# Minibinder substitutions against a Salmonella type 1 fimbrial protein

A loop tyrosine, the last of two in a row, stood out at this site on the type 1 fimbrial protein of Salmonella enterica. Around it lay further loops, rich in polar residues, and a largely hydrophobic patch of strand. All structures and binding changes below were computed, with nothing measured in the lab.

Target sequence: MKKGLYILPPLAGLMMAGTSFMASAANDLTMKATLSDATCVMTGLDQTVNFQLDKTTFPGKYKVWDFKKLTITANECPSNVAKIKITPTYTPYYSAISNTGTLGTNAAIALTTAEPVIGRTSPDNWQSDKYEEQSIVNQTAKLDYYVYLVPATESVVDGTIEGSVQFAVDFE

Starting 63-residue minibinder: MEKKEKLRKGLEEIIKRRKAEGEPIASFQVMFELHDKLKENGDTEMLEAFKKMSEELNKELFN

That tyrosine, the target's Tyr94, met Met31, Phe32 and His35 from the binder's helix 2, and Phe50 and Ser54 from its helix 3. Each mutant was built on the incumbent, the best design so far, and compared with it. Substitutions always refer to the binder.

## 1. Asp36→Arg

Asp36→Arg was predicted to bind more loosely than the incumbent. The helix 2 aspartate had formed a salt bridge with target Lys61 and a hydrogen bond with target Tyr62. Arginine made neither and only grazed target Ala152 and Thr153, suggesting that a positive charge was poorly suited beside the lysine.

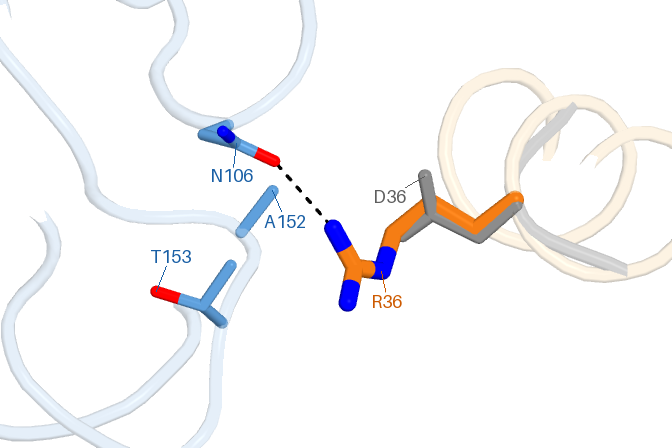
Asp36→Arg near target Asn106, Ala152 and Thr153, with the old binder overlaid on the new pose, the old side chain gray, the new one orange and target residues blue. Throughout, dashed lines are the polar contacts of just the one model drawn; only those that persist from model to model count as bonds in the text.

## 2. Asn58→Ala

In the predictions, Asn58→Ala appeared neutral. The helix 3 asparagine had hydrogen-bonded to target Gln127, whereas alanine only brushed that residue and Ser95. Binder Ser27 also lost its bond to Gln127, and binder Phe28 its backbone bond to Ser95, so these links seemed dispensable at this stage.

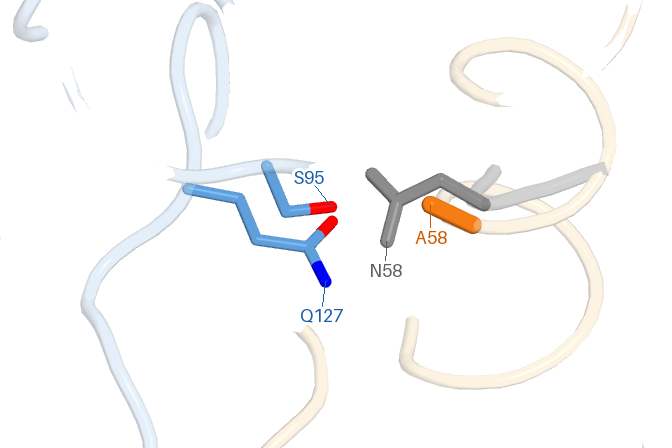
Asn58→Ala with target Ser95 and Gln127.

## 3. Ser27→Thr

With Ser27→Thr, predicted recognition of the target improved greatly, and the mutant became the incumbent. On helix 2, serine had hydrogen-bonded to target Ser95, Asn125 and Gln127. Threonine kept the Gln127 bond, rested against Ser95 and made backbone hydrogen bonds with target Asp124 and Asn125. Its extra methyl group may have seated it more snugly while preserving a hydroxyl.

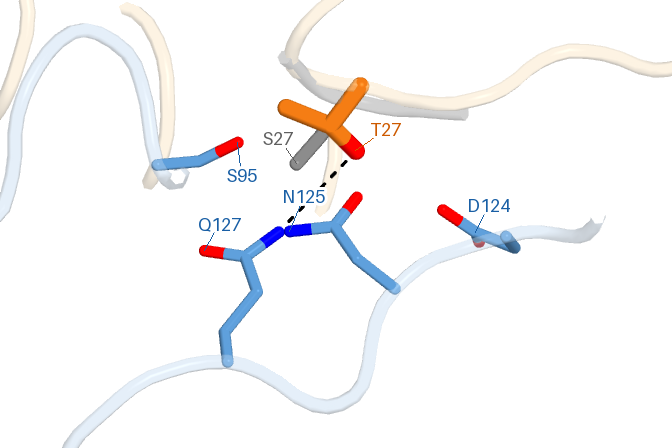
Ser27→Thr among target Ser95, Asp124, Asn125 and Gln127.

## 4. Ser54→Ala

The Ser54→Ala mutant was expected to bind less tightly than the incumbent. Both side chains lay against target Tyr94 from helix 3, so the contacts did not explain why removing the hydroxyl hurt.

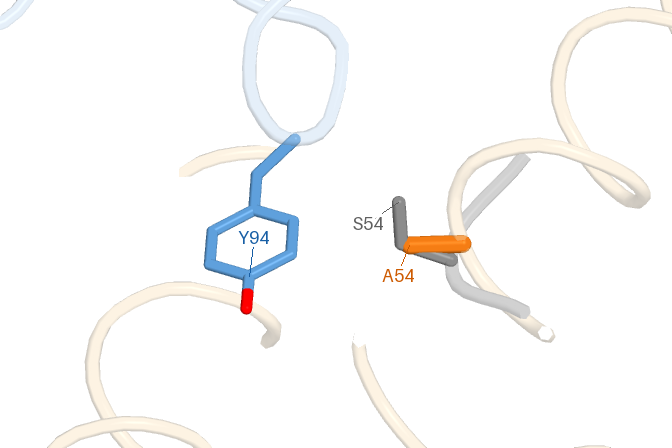
Ser54→Ala beside target Tyr94.

## 5. Leu47→Met

Leu47→Met appeared to leave modelled binding unchanged and was not kept. Either hydrophobic side chain on helix 3 only skimmed target Tyr94, consistent with a peripheral position. Binder Thr27 lost its backbone bond to target Asn125 without evident cost.

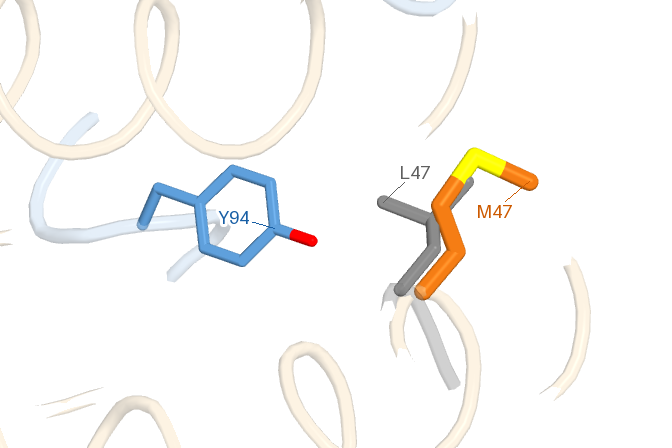
Leu47→Met near target Tyr94.

## 6. Phe50→Leu

In the Phe50→Leu mutant, predicted recognition was poorer than in the incumbent. Leucine still met target Tyr94, but a flat aromatic ring probably suited the tyrosine better. Elsewhere, binder Thr27 lost its backbone bond to target Asn125, and binder Phe28 slipped off target Ala110.

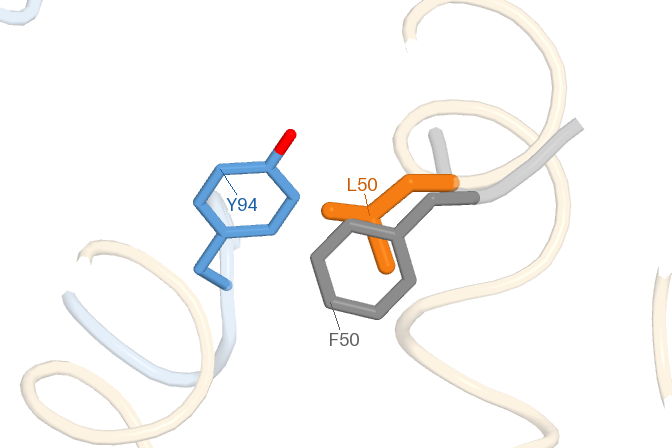
Phe50→Leu against target Tyr94.

## 7. Ser54→Thr

Ser54→Thr gave a binder predicted to be looser than the incumbent. Contact with target Tyr94 persisted, but hydrogen bonds from binder Thr27 to target Asn125 and from binder Asp36 to target Tyr62 disappeared. Since alanine had also fared worse, the position may have needed both serine's hydroxyl and its small size.

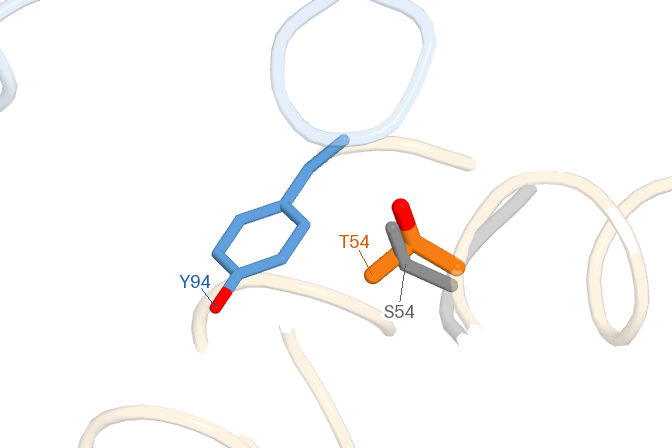
Ser54→Thr beside target Tyr94.

## 8. Phe28→Met

By the calculations, Phe28→Met was roughly neutral and did not displace the incumbent. From helix 2, phenylalanine had contacted target Ala96, Ala108, Ala110, Asn125, Tyr148 and Val150, with a backbone bond to Ser95. Methionine retained only Tyr148. New contacts, including binder Ala26 with target Asp124 and binder Gln29 with target Thr121, may have compensated, although others were lost.

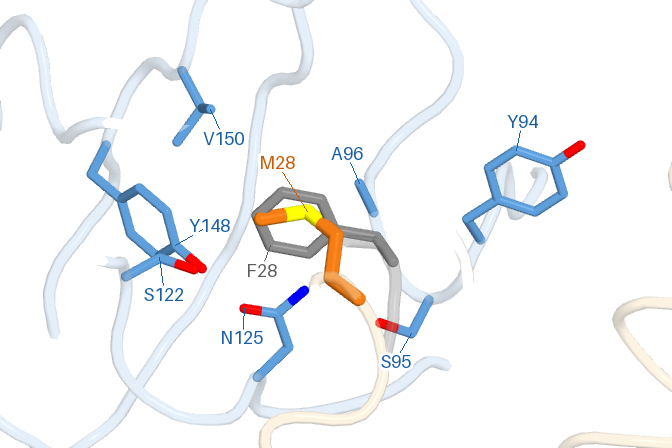
Phe28→Met with target Ser95, Ala96, Asn125, Tyr148 and Val150.

## 9. Ala26→Pro

With Ala26→Pro, predicted recognition improved, and the substitution was carried forward. Both residues, in the loop just before helix 2, made only glancing contact with target Ser122 through Asn125. Proline restricts the backbone and may have steadied the start of the helix. Binder Glu33 gained contact with target Tyr62, while binder Pro24 left target Thr121.

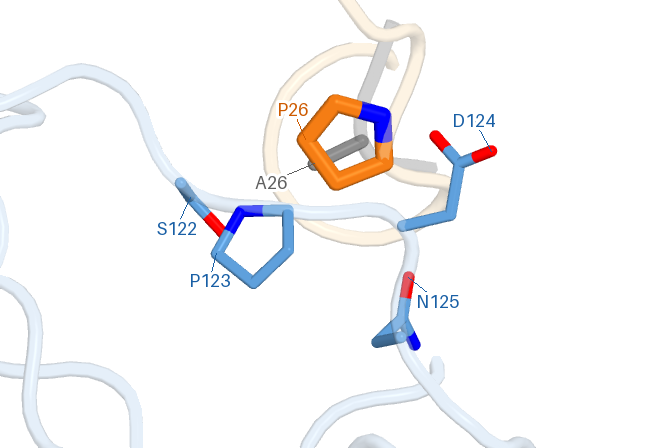
Ala26→Pro alongside target Ser122, Pro123, Asp124 and Asn125.

## 10. Glu23→Asp

The Glu23→Asp mutant was predicted to bind far more loosely. The loop glutamate had scarcely reached target Thr121, and the shorter aspartate made no lasting contact, which hardly explained so large a drop. The effect may have been indirect: on helix 3, Glu55 lost target Pro92, and Asn58 traded its bond to target Gln127 for contact with Pro92.

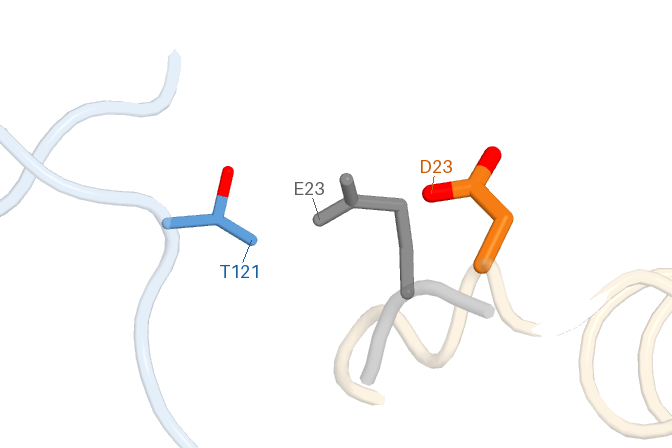
Glu23→Asp near target Thr121.

## 11. Phe28→Ile/Phe50→His

Phe28→Ile/Phe50→His appeared to compromise predicted binding severely. Isoleucine kept target Ala96 and Asn125 but lost the strand patch and the backbone bond to Ser95. Histidine still lay against target Tyr94, though with a smaller, more polar ring. Either change could have weakened hydrophobic packing, and their shares could not be separated.

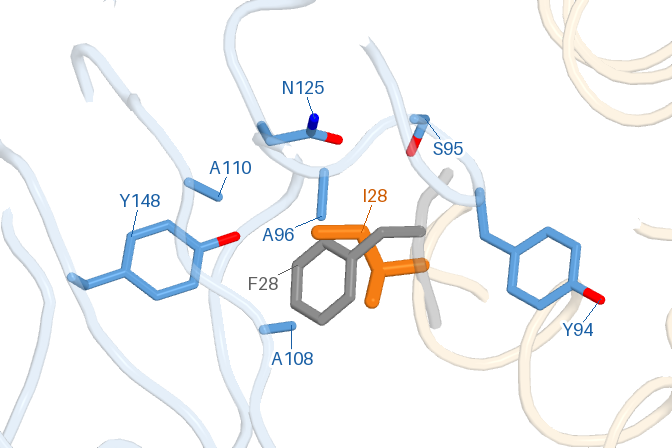
Phe28→Ile, from the double mutant, with target Ala96, Ala108, Ala110, Asn125 and Tyr148.

## 12. Ser54→Ala

When Ser54→Ala was made on the incumbent carrying Pro26, predicted recognition was much poorer. Alanine again touched target Tyr94, but binder Phe28, Glu55 and Asn58 lost their links to target Ser95, Pro92 and Gln127, respectively. Serine may therefore have helped position the helices along these loops.

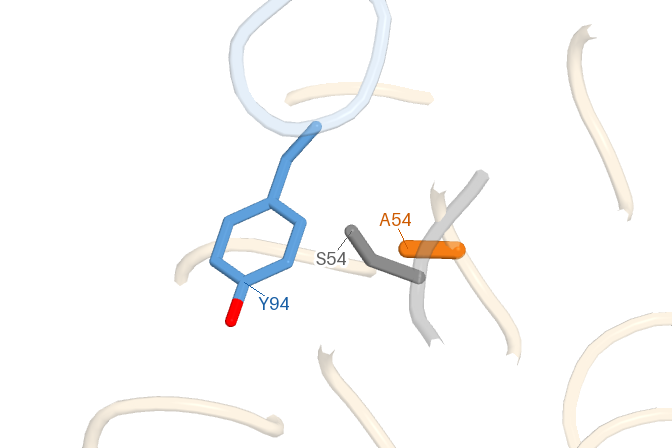
Ser54→Ala next to target Tyr94.

## 13. Met31→Phe/Lys37→Glu

Met31→Phe/Lys37→Glu was predicted to bind more tightly and became the incumbent. Both positions lay on helix 2. Phenylalanine took over methionine's contact with target Tyr94, plausibly adding aromatic packing. Neither residue at position 37 touched the target consistently, but the charge reversal could have acted indirectly, so neither substitution could be credited alone.

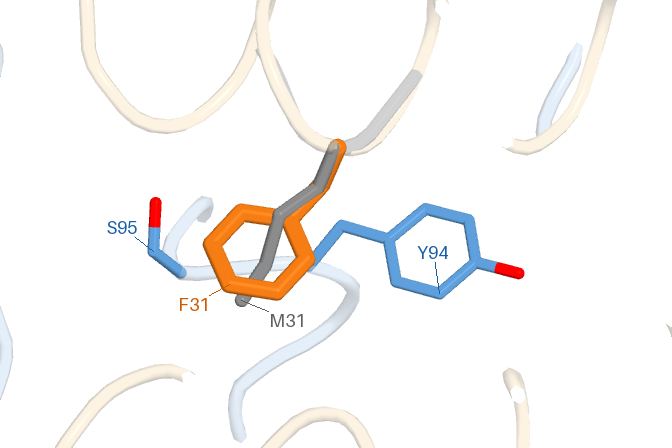
Met31→Phe, from the double mutant, with target Tyr94 and Ser95.

## 14. Phe32→Ala/Asn58→Lys

In the modelling, Phe32→Ala/Asn58→Lys appeared to weaken binding sharply. Phenylalanine had spanned target Tyr62, Tyr93, Tyr94, Ala108 and Ala152, whereas alanine kept only Tyr62, adding a backbone bond to it. Lysine exchanged the hydrogen bond to target Gln127 for contact with Ser95. Losing the ring seemed the likelier cause, but neither substitution was tested alone.

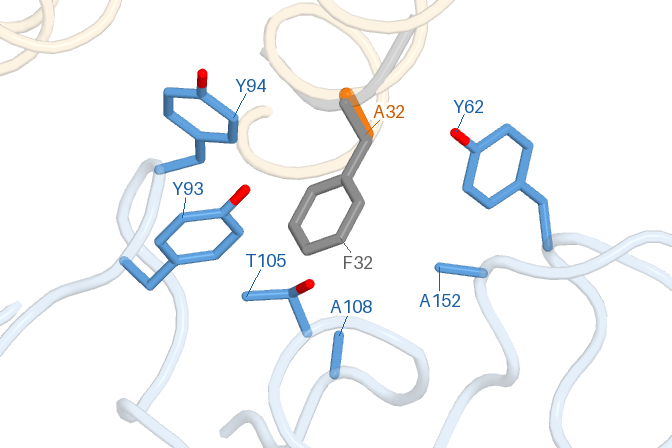
Phe32→Ala, from the double mutant, with target Tyr62, Tyr93, Tyr94, Ala108 and Ala152.

## 15. Thr27→Ala/Asn58→Arg

In the Thr27→Ala/Asn58→Arg mutant, predicted recognition fell below the incumbent's. Threonine had by then bonded to target Asp124 through both side chain and backbone; alanine kept only the backbone bond to Asn125. Arginine preserved the bond to target Gln127, leaned on it and Ser95, and reached the backbone of Ser128. These gains may not have offset the missing threonine, though arginine itself could have been unfavorable.

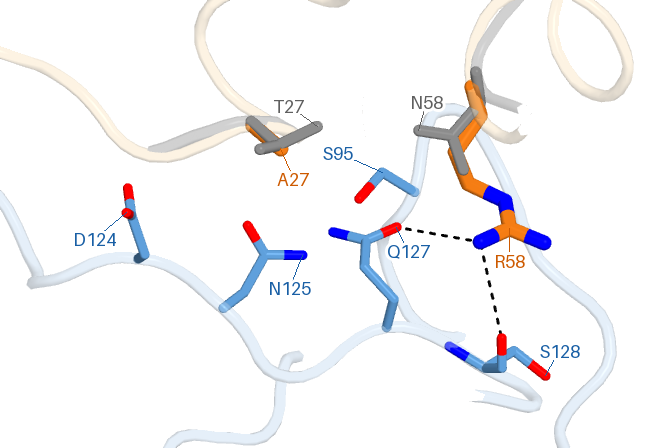
Thr27→Ala/Asn58→Arg with target Ser95, Asp124, Asn125, Gln127 and Ser128.

## 16. Gln29→Leu/Asn58→Ala

Gln29→Leu/Asn58→Ala was expected to bind far less tightly than the incumbent. Leucine on helix 2 met target Tyr62 as glutamine had, while alanine gave up the bond to target Gln127. Binder Thr27 lost its bonds to target Asp124, whose partner became the backbone of binder Ile25. Asn58→Ala had been neutral in an earlier background, which cast suspicion on the leucine without proving it responsible.

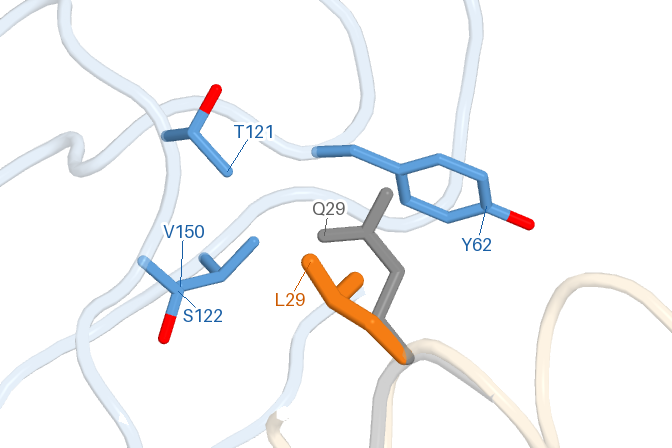
Gln29→Leu, from the double mutant, with target Tyr62, Thr121, Ser122 and Val150.

## 17. Phe28→Trp

Phe28→Trp appeared neutral for predicted binding and was not adopted. Tryptophan kept the backbone bonds to target Ser95 and Asn125 and most of the packing, losing Ala110 but reaching Tyr62 and hydrogen-bonding to Tyr148. As with methionine, different contacts gave a similar result, suggesting an accommodating pocket.

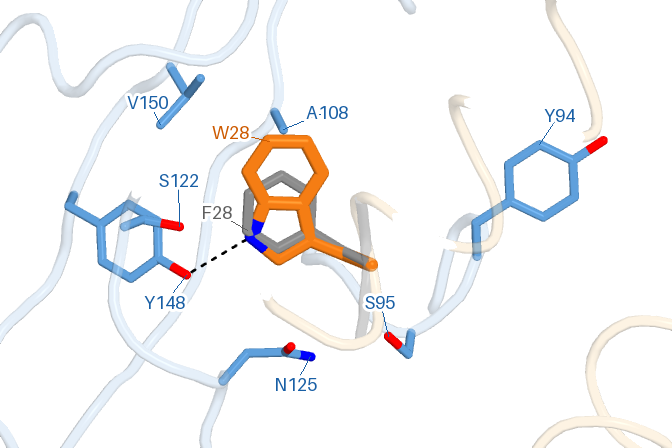
Phe28→Trp with target Ser95, Ala108, Asn125, Tyr148 and Val150.

## The best design and what the target favored

The best design came from mutant 13 and combined Ala26→Pro/Ser27→Thr/Met31→Phe/Lys37→Glu. It was predicted to bind far better than the starting design, with a confidently modelled interface.

Final sequence: MEKKEKLRKGLEEIIKRRKAEGEPIPTFQVFFELHDELKENGDTEMLEAFKKMSEELNKELFN

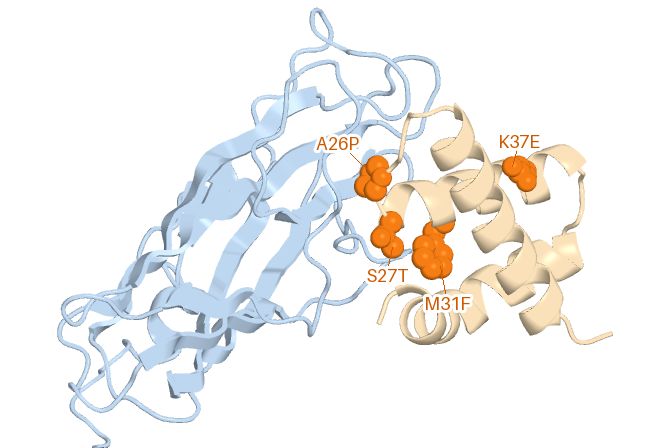
The final complex, with the target pale blue, the binder pale orange and side chains that differ from the start as orange spheres.

The predictions favored surrounding target Tyr94 with rings: binder Phe32, His35, Phe50 and, as part of a paired change, Phe31. Beside them, position 54 did best as serine. Position 28 covered the target's strand patch and accepted phenylalanine, methionine or tryptophan.

Along the target's polar loops, the predictions favored a rigid Pro26 followed by Thr27, which hydrogen-bonded to Asp124 and Asn125, and an acidic residue at position 36 facing target Lys61. Binder Asn58 bonded to target Gln127, but its importance remained uncertain.

They argued against arginine at binder position 36, leucine at 50, alanine or threonine at 54, and aspartate at 23. Isoleucine at 28, histidine at 50, alanine at 27 or 32, leucine at 29 and a basic residue at 58 also called for caution, although each was seen only in a double mutant.